Student: A lone aspartate sits among the arginines, lysines and hydrophobic side chains of a mostly helical site on the CID domain of human SR-related and CTD-associated factor 4. What does this surface ask of a 70-residue minibinder?

The target sequence is: MDAVNAFNQELFSLMDMKPPISRAKMILITKAAIKAIKLYKHVVQIVEKFIKKCKPEYKVPGLYVIDSIVRQSRHQFGTDKDVFGPRFSKNITATFQYLYLCPSEDKSKIVRVLNLWQKNGVFKIEIIQPLLDMAAGTS

The starting binder is: SEEELRDRVERAFEAAVDSGSREDVRRFVRIARELLRSPDVSEAFRSFLRTLLSSLRVFSSEYERELFEQ

Backbone model:
Amino acid sequence: MDAVNAFNQELFSLMDMKPPISRAKMILITKAAIKAIKLYKHVVQIVEKFIKKCKPEYKVPGLYVIDSIVRQSRHQFGTDKDVFGPRFSKNITATFQYLYLCPSEDKSKIVRVLNLWQKNGVFKIEIIQPLLDMAAGTS
Amino acid sequence: SEEELRDRVERAFEAAVDSGSREDVRRFVRIARELLRSPDVSEAFRSFLRTLLSSLRVFSSEYERELFEQ
Repeated sequence: MDAVNAFNQELFSLMDMKPPISRAKMILITKAAIKAIKLYKHVVQIVEKFIKKCKPEYKVPGLYVIDSIVRQSRHQFGTDKDVFGPRFSKNITATFQYLYLCPSEDKSKIVRVLNLWQKNGVFKIEIIQPLLDMAAGTS
Repeated sequence: SEEELRDRVERAFEAAVDSGSREDVRRFVRIARELLRSPDVSEAFRSFLRTLLSSLRVFSSEYERELFEQ
């Protein structure tokens, strides 16, 4: 539980910063999430809550947090042992509905992440394609 | 203070990642290694420095540059 509390504090401190968020900060958030892997369901829930409630300017930083956690987990544990990707995918449609409440100029950054996920096999196309289609509908 | 040192280190790291230049990378590595040799920094700060140093090896990946490039 202390590791989950540390992750929560690290993540929500983003609101004390003006985007763009530094790479060092993203690395620290990611490390805190990995340290809390025994309670990965709480970590994912915390990220989903942050994205739901944050101001528009923090939607893309929240997406970068998901991206950083999943990629680090896949790198460190292997794709078949990663618990974060599958867990994030459970509510990914709802999460992206909130992410698209970003400023209009940030919409292309969301699409860029989705394209990178497809290119690098982070998620299956069956998960990614509906999220890409959502971008066209949110205009 | 360790807060001031953290800010210096973060700025150097960001410069190295953003530019990719040999000069900025060497500057960051030098700063991080000097601080790791210091007896005055906390173990938490040493862990932070080691984390950034290890992350630098992958900062040149096309994925990372494409993700954060304007």

Tutor: Every structure and every change in binding here is a prediction, with no measurement behind it. Each design mutates the best binder so far, which we call the parent sequence. The starting binder has no reliable placement on the target, so its contacts are unknown.

Student: Is the design with E64D and L67M, both in helix 4, worth pursuing for binding?

Tutor: Not for binding, which is predicted to be about the same. The acid gets shorter, the hydrophobic residue gets more flexible, and the placement stays uncertain. The parent sequence stands.

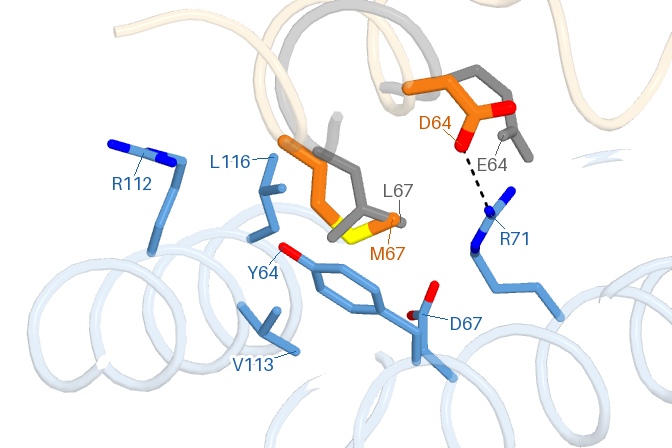
E64D and L67M, with old side chains in gray, new ones in orange and target residues, including Tyr64, Asp67 and Arg71, in blue. Dashes in these pictures mark polar contacts in a single prediction; the discussion ignores those that don't recur across predictions.

Student: Do Y63R and F68N, also in helix 4, make the binder stick better?

Tutor: No, they make predicted binding worse. Trading two aromatic rings for polar groups may remove useful packing surface, but there is no dependable pose to check that against.

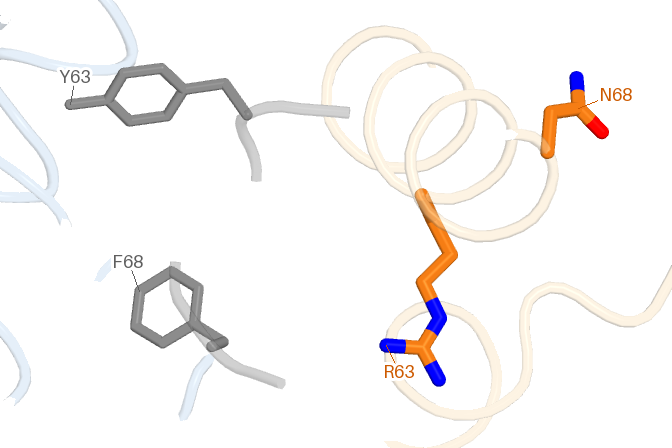
Y63R and F68N, with the old binder laid onto the new pose and no target residue near enough to draw.

Student: With S47E in helix 3 and L67A in helix 4, is the binder stronger or weaker than the parent sequence?

Tutor: Weaker, as modelled. One mutation adds a charge and the other trims a hydrophobic side chain. The pose is still unsettled, and neither can be blamed alone.

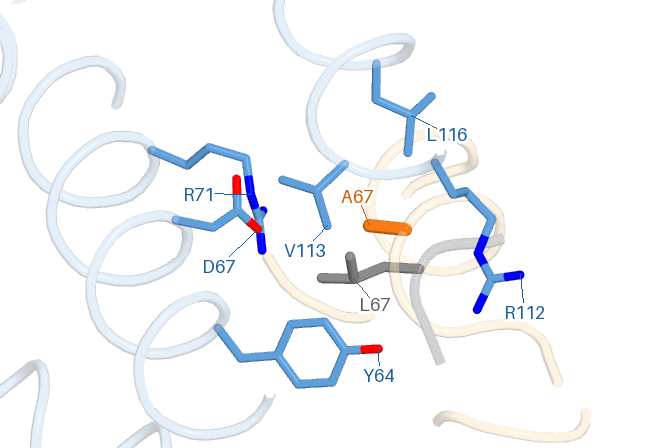
L67A beside target residues including Tyr64, Val113 and Leu116.

Student: Is it worth pursuing V17A in helix 1 with R22P in helix 2?

Tutor: Not for binding, since the prediction hardly moves. Proline often strains a helix, yet the pair shows no clear cost, and there are no trustworthy contacts to explain why.

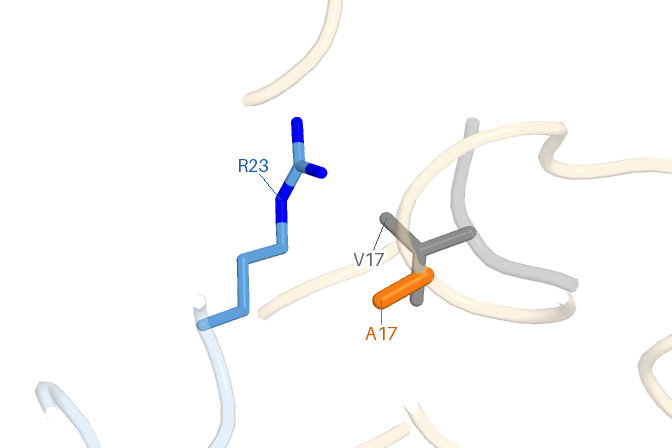
V17A beside target Arg23.

Student: Do E14T in helix 1 and E66Y in helix 4 improve the hold on the target?

Tutor: No, computed binding gets worse. Losing two acids could matter against such a basic site, though with the binder still unplaced that is only a guess.

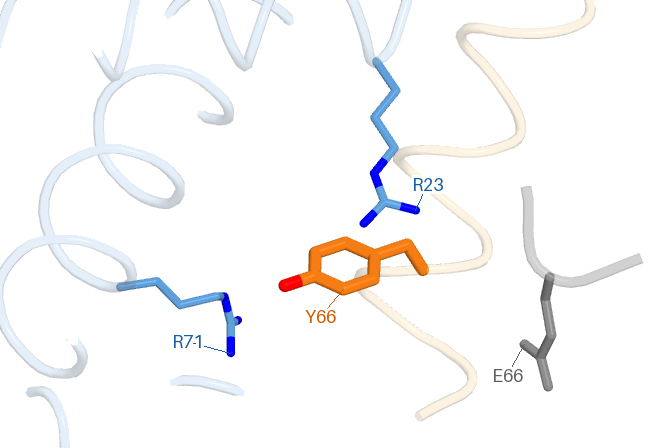
E66Y near target Arg23 and Arg71, with the old binder laid onto the new pose.

Student: Which describes F13M in helix 1 together with S47E, a stronger binder or a weaker one?

Tutor: A stronger one, by prediction, and it now has a credible pose. Binder Met13 rests against target Ile27, and binder Glu47 forms a salt bridge with target Lys31. A flexible hydrophobic chain and a matched charge plausibly help seat it. S47E also appears in the weaker design with L67A, so it guarantees nothing, and the credit goes to the pair. Both mutations enter the parent sequence.

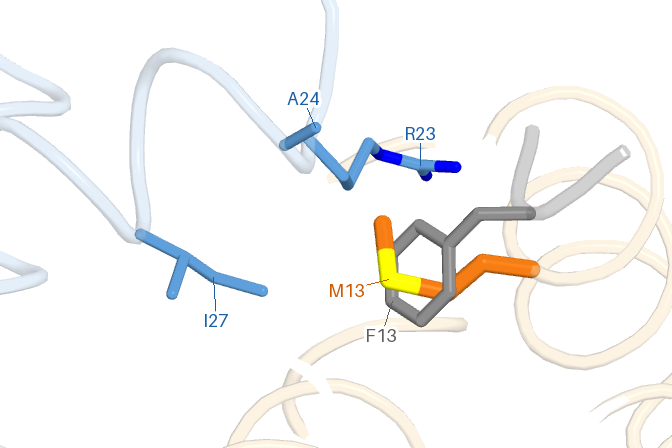
F13M beside target Arg23, Ala24 and Ile27.

Student: Binder Met13 and Phe59, in helix 3, both touch target Ile27. Is M13F with F59W worth pursuing?

Tutor: No, it is expected to bind worse, and the pose becomes uncertain again. Two bulkier residues may crowd target Ile27, but their effects can't be separated here.

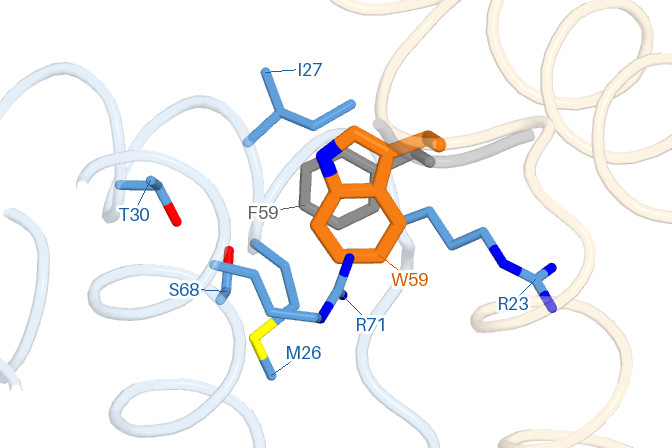
F59W with target residues including Arg23, Met26 and Ile27.

Student: Binder Val58, in helix 3, lies against target His75, and its neighbour Phe59 against target Ile27. Does V58L with F59W make the binder stick better?

Tutor: Yes, predicted binding improves greatly. Binder Leu58 reaches target Gln72 as well as His75, and binder Trp59 covers target Ile27. The larger side chains probably fill the interface better, even though binder Met13 leaves Ile27 and binder Asp18 loses its salt bridge to target Arg23. So tryptophan can fit here, with Met13 and Leu58 alongside it in the binder. Both mutations are carried forward.

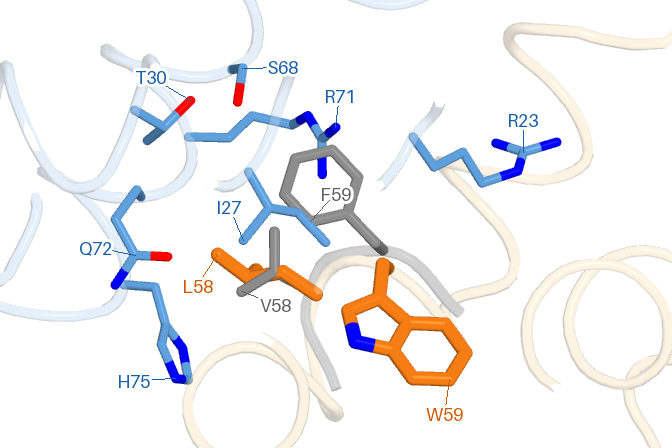
V58L and F59W with target residues including Ile27, Gln72 and His75.

Student: Binder Ser55, in helix 3, touches target Ile27, and binder Glu64 forms salt bridges with target Arg23 and Arg71. Is S55A with E64N stronger or weaker?

Tutor: Far weaker, in the prediction. Binder Ala55 still touches Ile27, but binder Asn64 offers just a hydrogen bond to Arg71. Other contacts shift too, with new salt bridges elsewhere and some packing lost at target Arg23 and Ala24. Removing the charge between two arginines is a likely cause, although that mutation isn't isolated.

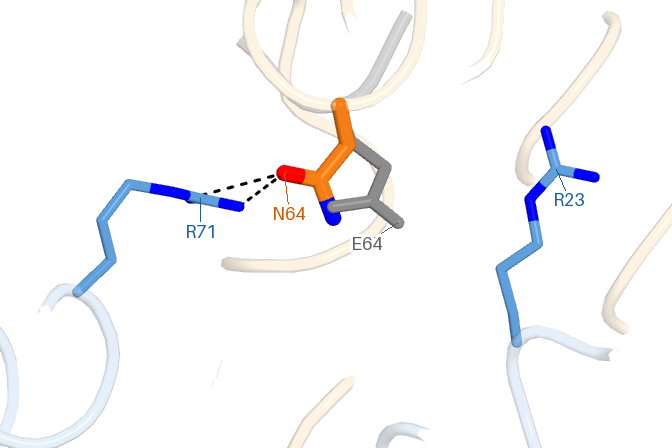
E64N beside target Arg23 and Arg71.

Student: Binder Glu10, in helix 1, leans on target Ala24. Is E10V alone worth pursuing?

Tutor: No, it is modelled to bind much worse. The valine only grazes target Ser22 and Ala24. A short, branched side chain may lack the reach and suit the helix less well. Gains elsewhere, such as a salt bridge from binder Glu69 to target Arg112 in place of a backbone hydrogen bond, don't compensate.

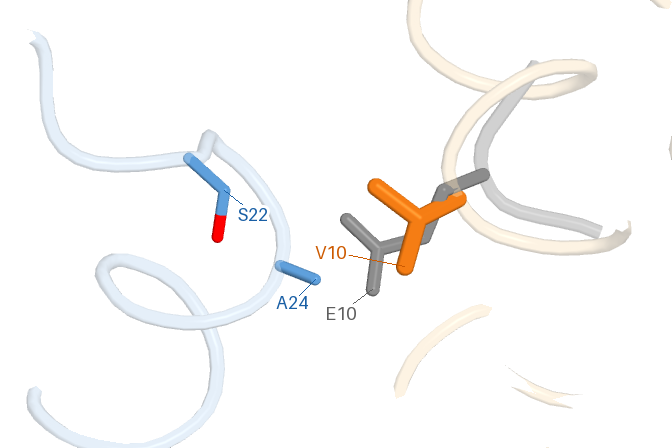
E10V beside target Ser22 and Ala24.

Student: Binder Phe48, in helix 3, sits against target Ala24 and Leu28. Does F48Y help it stick?

Tutor: No, expected binding gets worse. The tyrosine keeps both contacts, while binder Glu14 and Val17 stop packing against target Arg23 and binder Trp59 starts to. The hydroxyl may be unwelcome on this nonpolar patch, but the local contacts don't settle it.

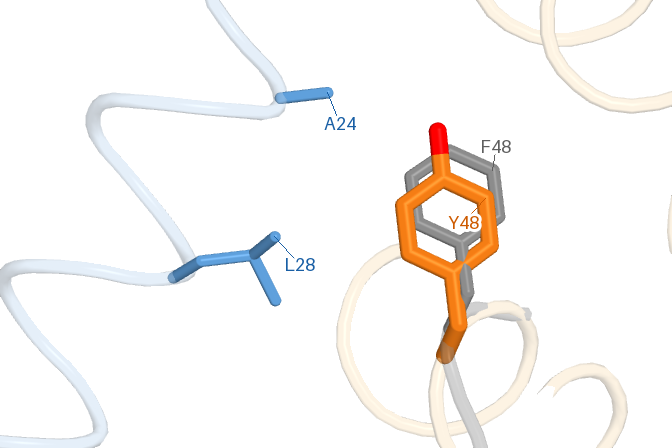
F48Y beside target Ala24 and Leu28.

Student: Binder Glu47 pairs with target Lys31, and binder Phe68 packs against target Arg23 and Tyr64. Does E47D with F68Y give a stronger binder or a weaker one?

Tutor: A slightly stronger one, as computed. Binder Asp47 scarcely reaches Lys31, while binder Tyr68 keeps both of the ring's partners. That salt bridge therefore seems dispensable, though the contacts don't explain the small gain. Both mutations join the parent sequence.

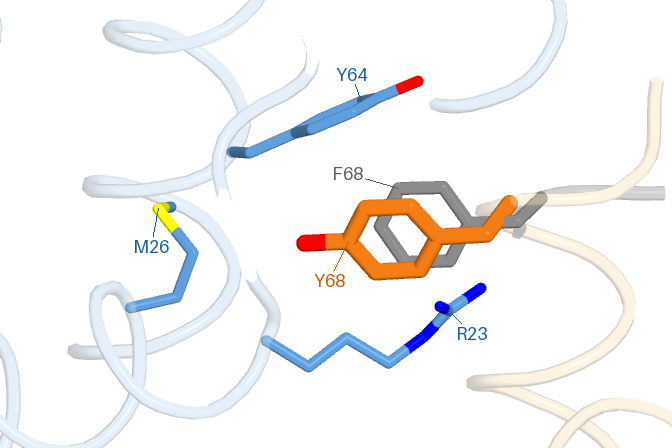
F68Y beside target Arg23, Met26 and Tyr64.

Student: Binder Glu10 touches target Ala24. Binder Leu67 packs against target Tyr64 and Leu116, with a backbone hydrogen bond to target Arg112. Is E10F with L67I worth pursuing?

Tutor: No, predicted binding falls sharply, and no reliable pose remains. The ring may be too bulky beside Ala24, or isoleucine's branching may distort the packing of helix 4. Either could be responsible.

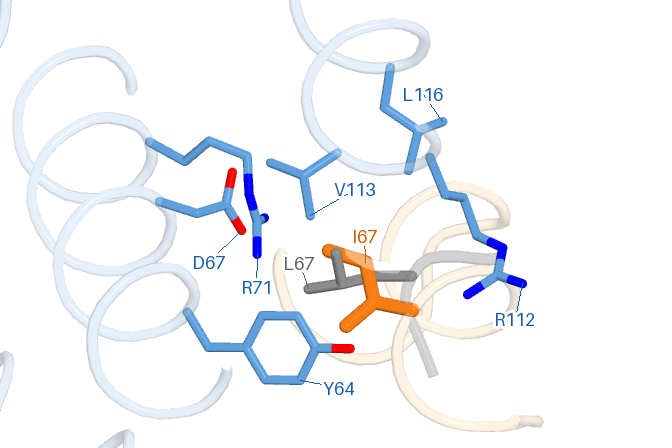
L67I with target residues including Tyr64, Arg112 and Leu116.

Student: Binder Thr51, in helix 3, packs against target Lys31 and hydrogen bonds to it, and binder Glu64 pairs with target Arg71. Do T51A and E64W improve binding?

Tutor: No, they make it far worse in the model, and the placement is lost. Alanine has no hydroxyl to offer the lysine, and tryptophan has no charge for the arginine. As with E64N, this suggests the acid matters, but a second mutation again clouds the inference.

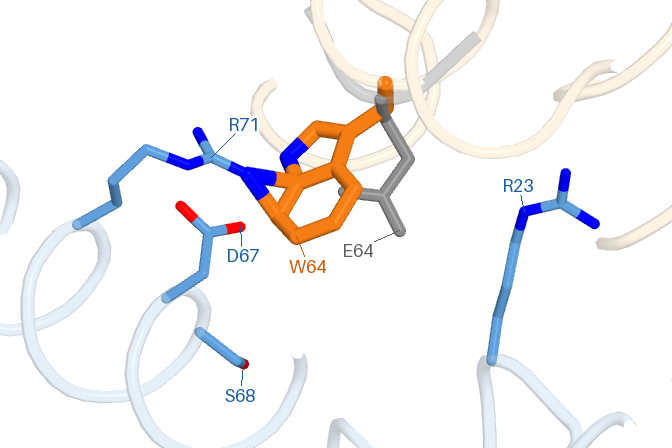
E64W with target residues including Arg23, Asp67 and Arg71.

Student: Binder Leu67 still meets target Tyr64, Leu116 and Arg112. Is L67K stronger or weaker than the parent sequence?

Tutor: Stronger, by prediction, and it is kept. Binder Lys67 lies along target Tyr64, Val113 and Leu116, makes its backbone hydrogen bond with Tyr64 instead of Arg112, and forms a salt bridge with target Asp67, the lone aspartate. Its long hydrocarbon stem probably does leucine's job while its tip adds a charge pair. Binder Leu58 also gains contact with target Arg71, although binder Glu64 now sits near the like charge of Asp67.

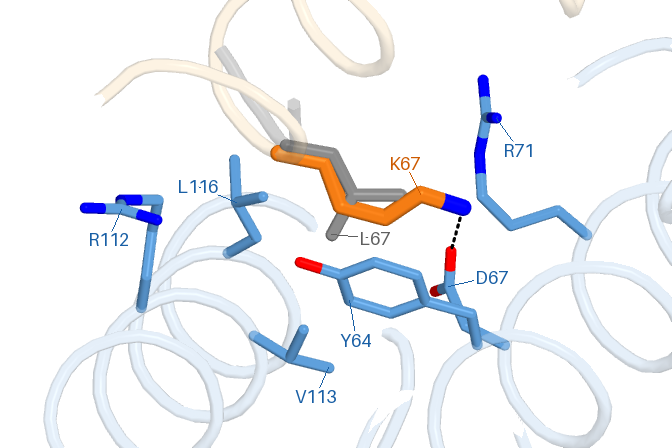
L67K with target residues including Tyr64, Asp67, Val113 and Leu116.

Student: Which design comes out best overall?

Tutor: That one, which differs from the start by F13M, S47D, V58L, F59W, L67K and F68Y. It is predicted to bind far better than the starting binder, with moderate confidence in its interface.

Its sequence is: SEEELRDRVERAMEAAVDSGSREDVRRFVRIARELLRSPDVSEAFRDFLRTLLSSLRLWSSEYEREKYEQ

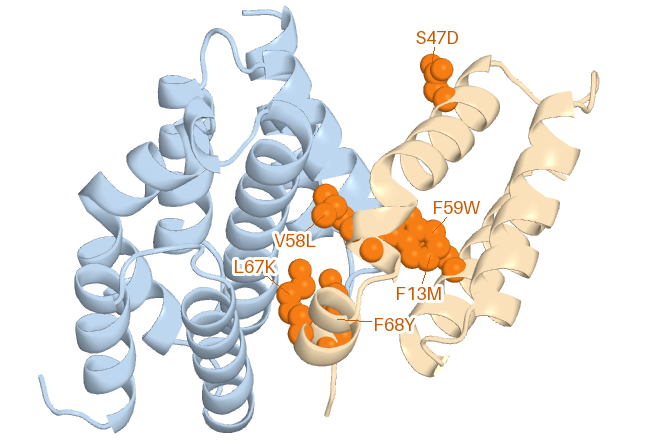
The whole final complex, with the target in pale blue, the binder in pale orange and side chains that differ from the start as orange spheres.

Student: What does this target want from a binder?

Tutor: The predictions favor hydrophobic cover over target Ala24, Ile27 and Leu28, supplied by binder Met13, Phe48, Leu52 and Trp59, with binder Leu58 reaching target Gln72 and His75. Around that, they favor acids facing basic residues: binder Glu14 and Asp18 at target Arg23, binder Glu64 at target Arg71, and binder Glu66 at target Lys119. Binder Thr51 adds a hydrogen bond to target Lys31.

In helix 4, they favor aromatics at positions 63 and 68, with binder Tyr63 hydrogen bonding to target Asp67 and Trp117. They also favor a lysine at 67 that both packs and pairs with the aspartate, the only gain traced to a single mutation.

They disfavor valine at binder position 10 and tyrosine at 48. Less certainly, because the evidence comes from paired mutations, they disfavor a bulky ring at 10, alanine or isoleucine at 67, and giving up the hydroxyl at 51, the rings at 63 and 68, or the negative charge at 64.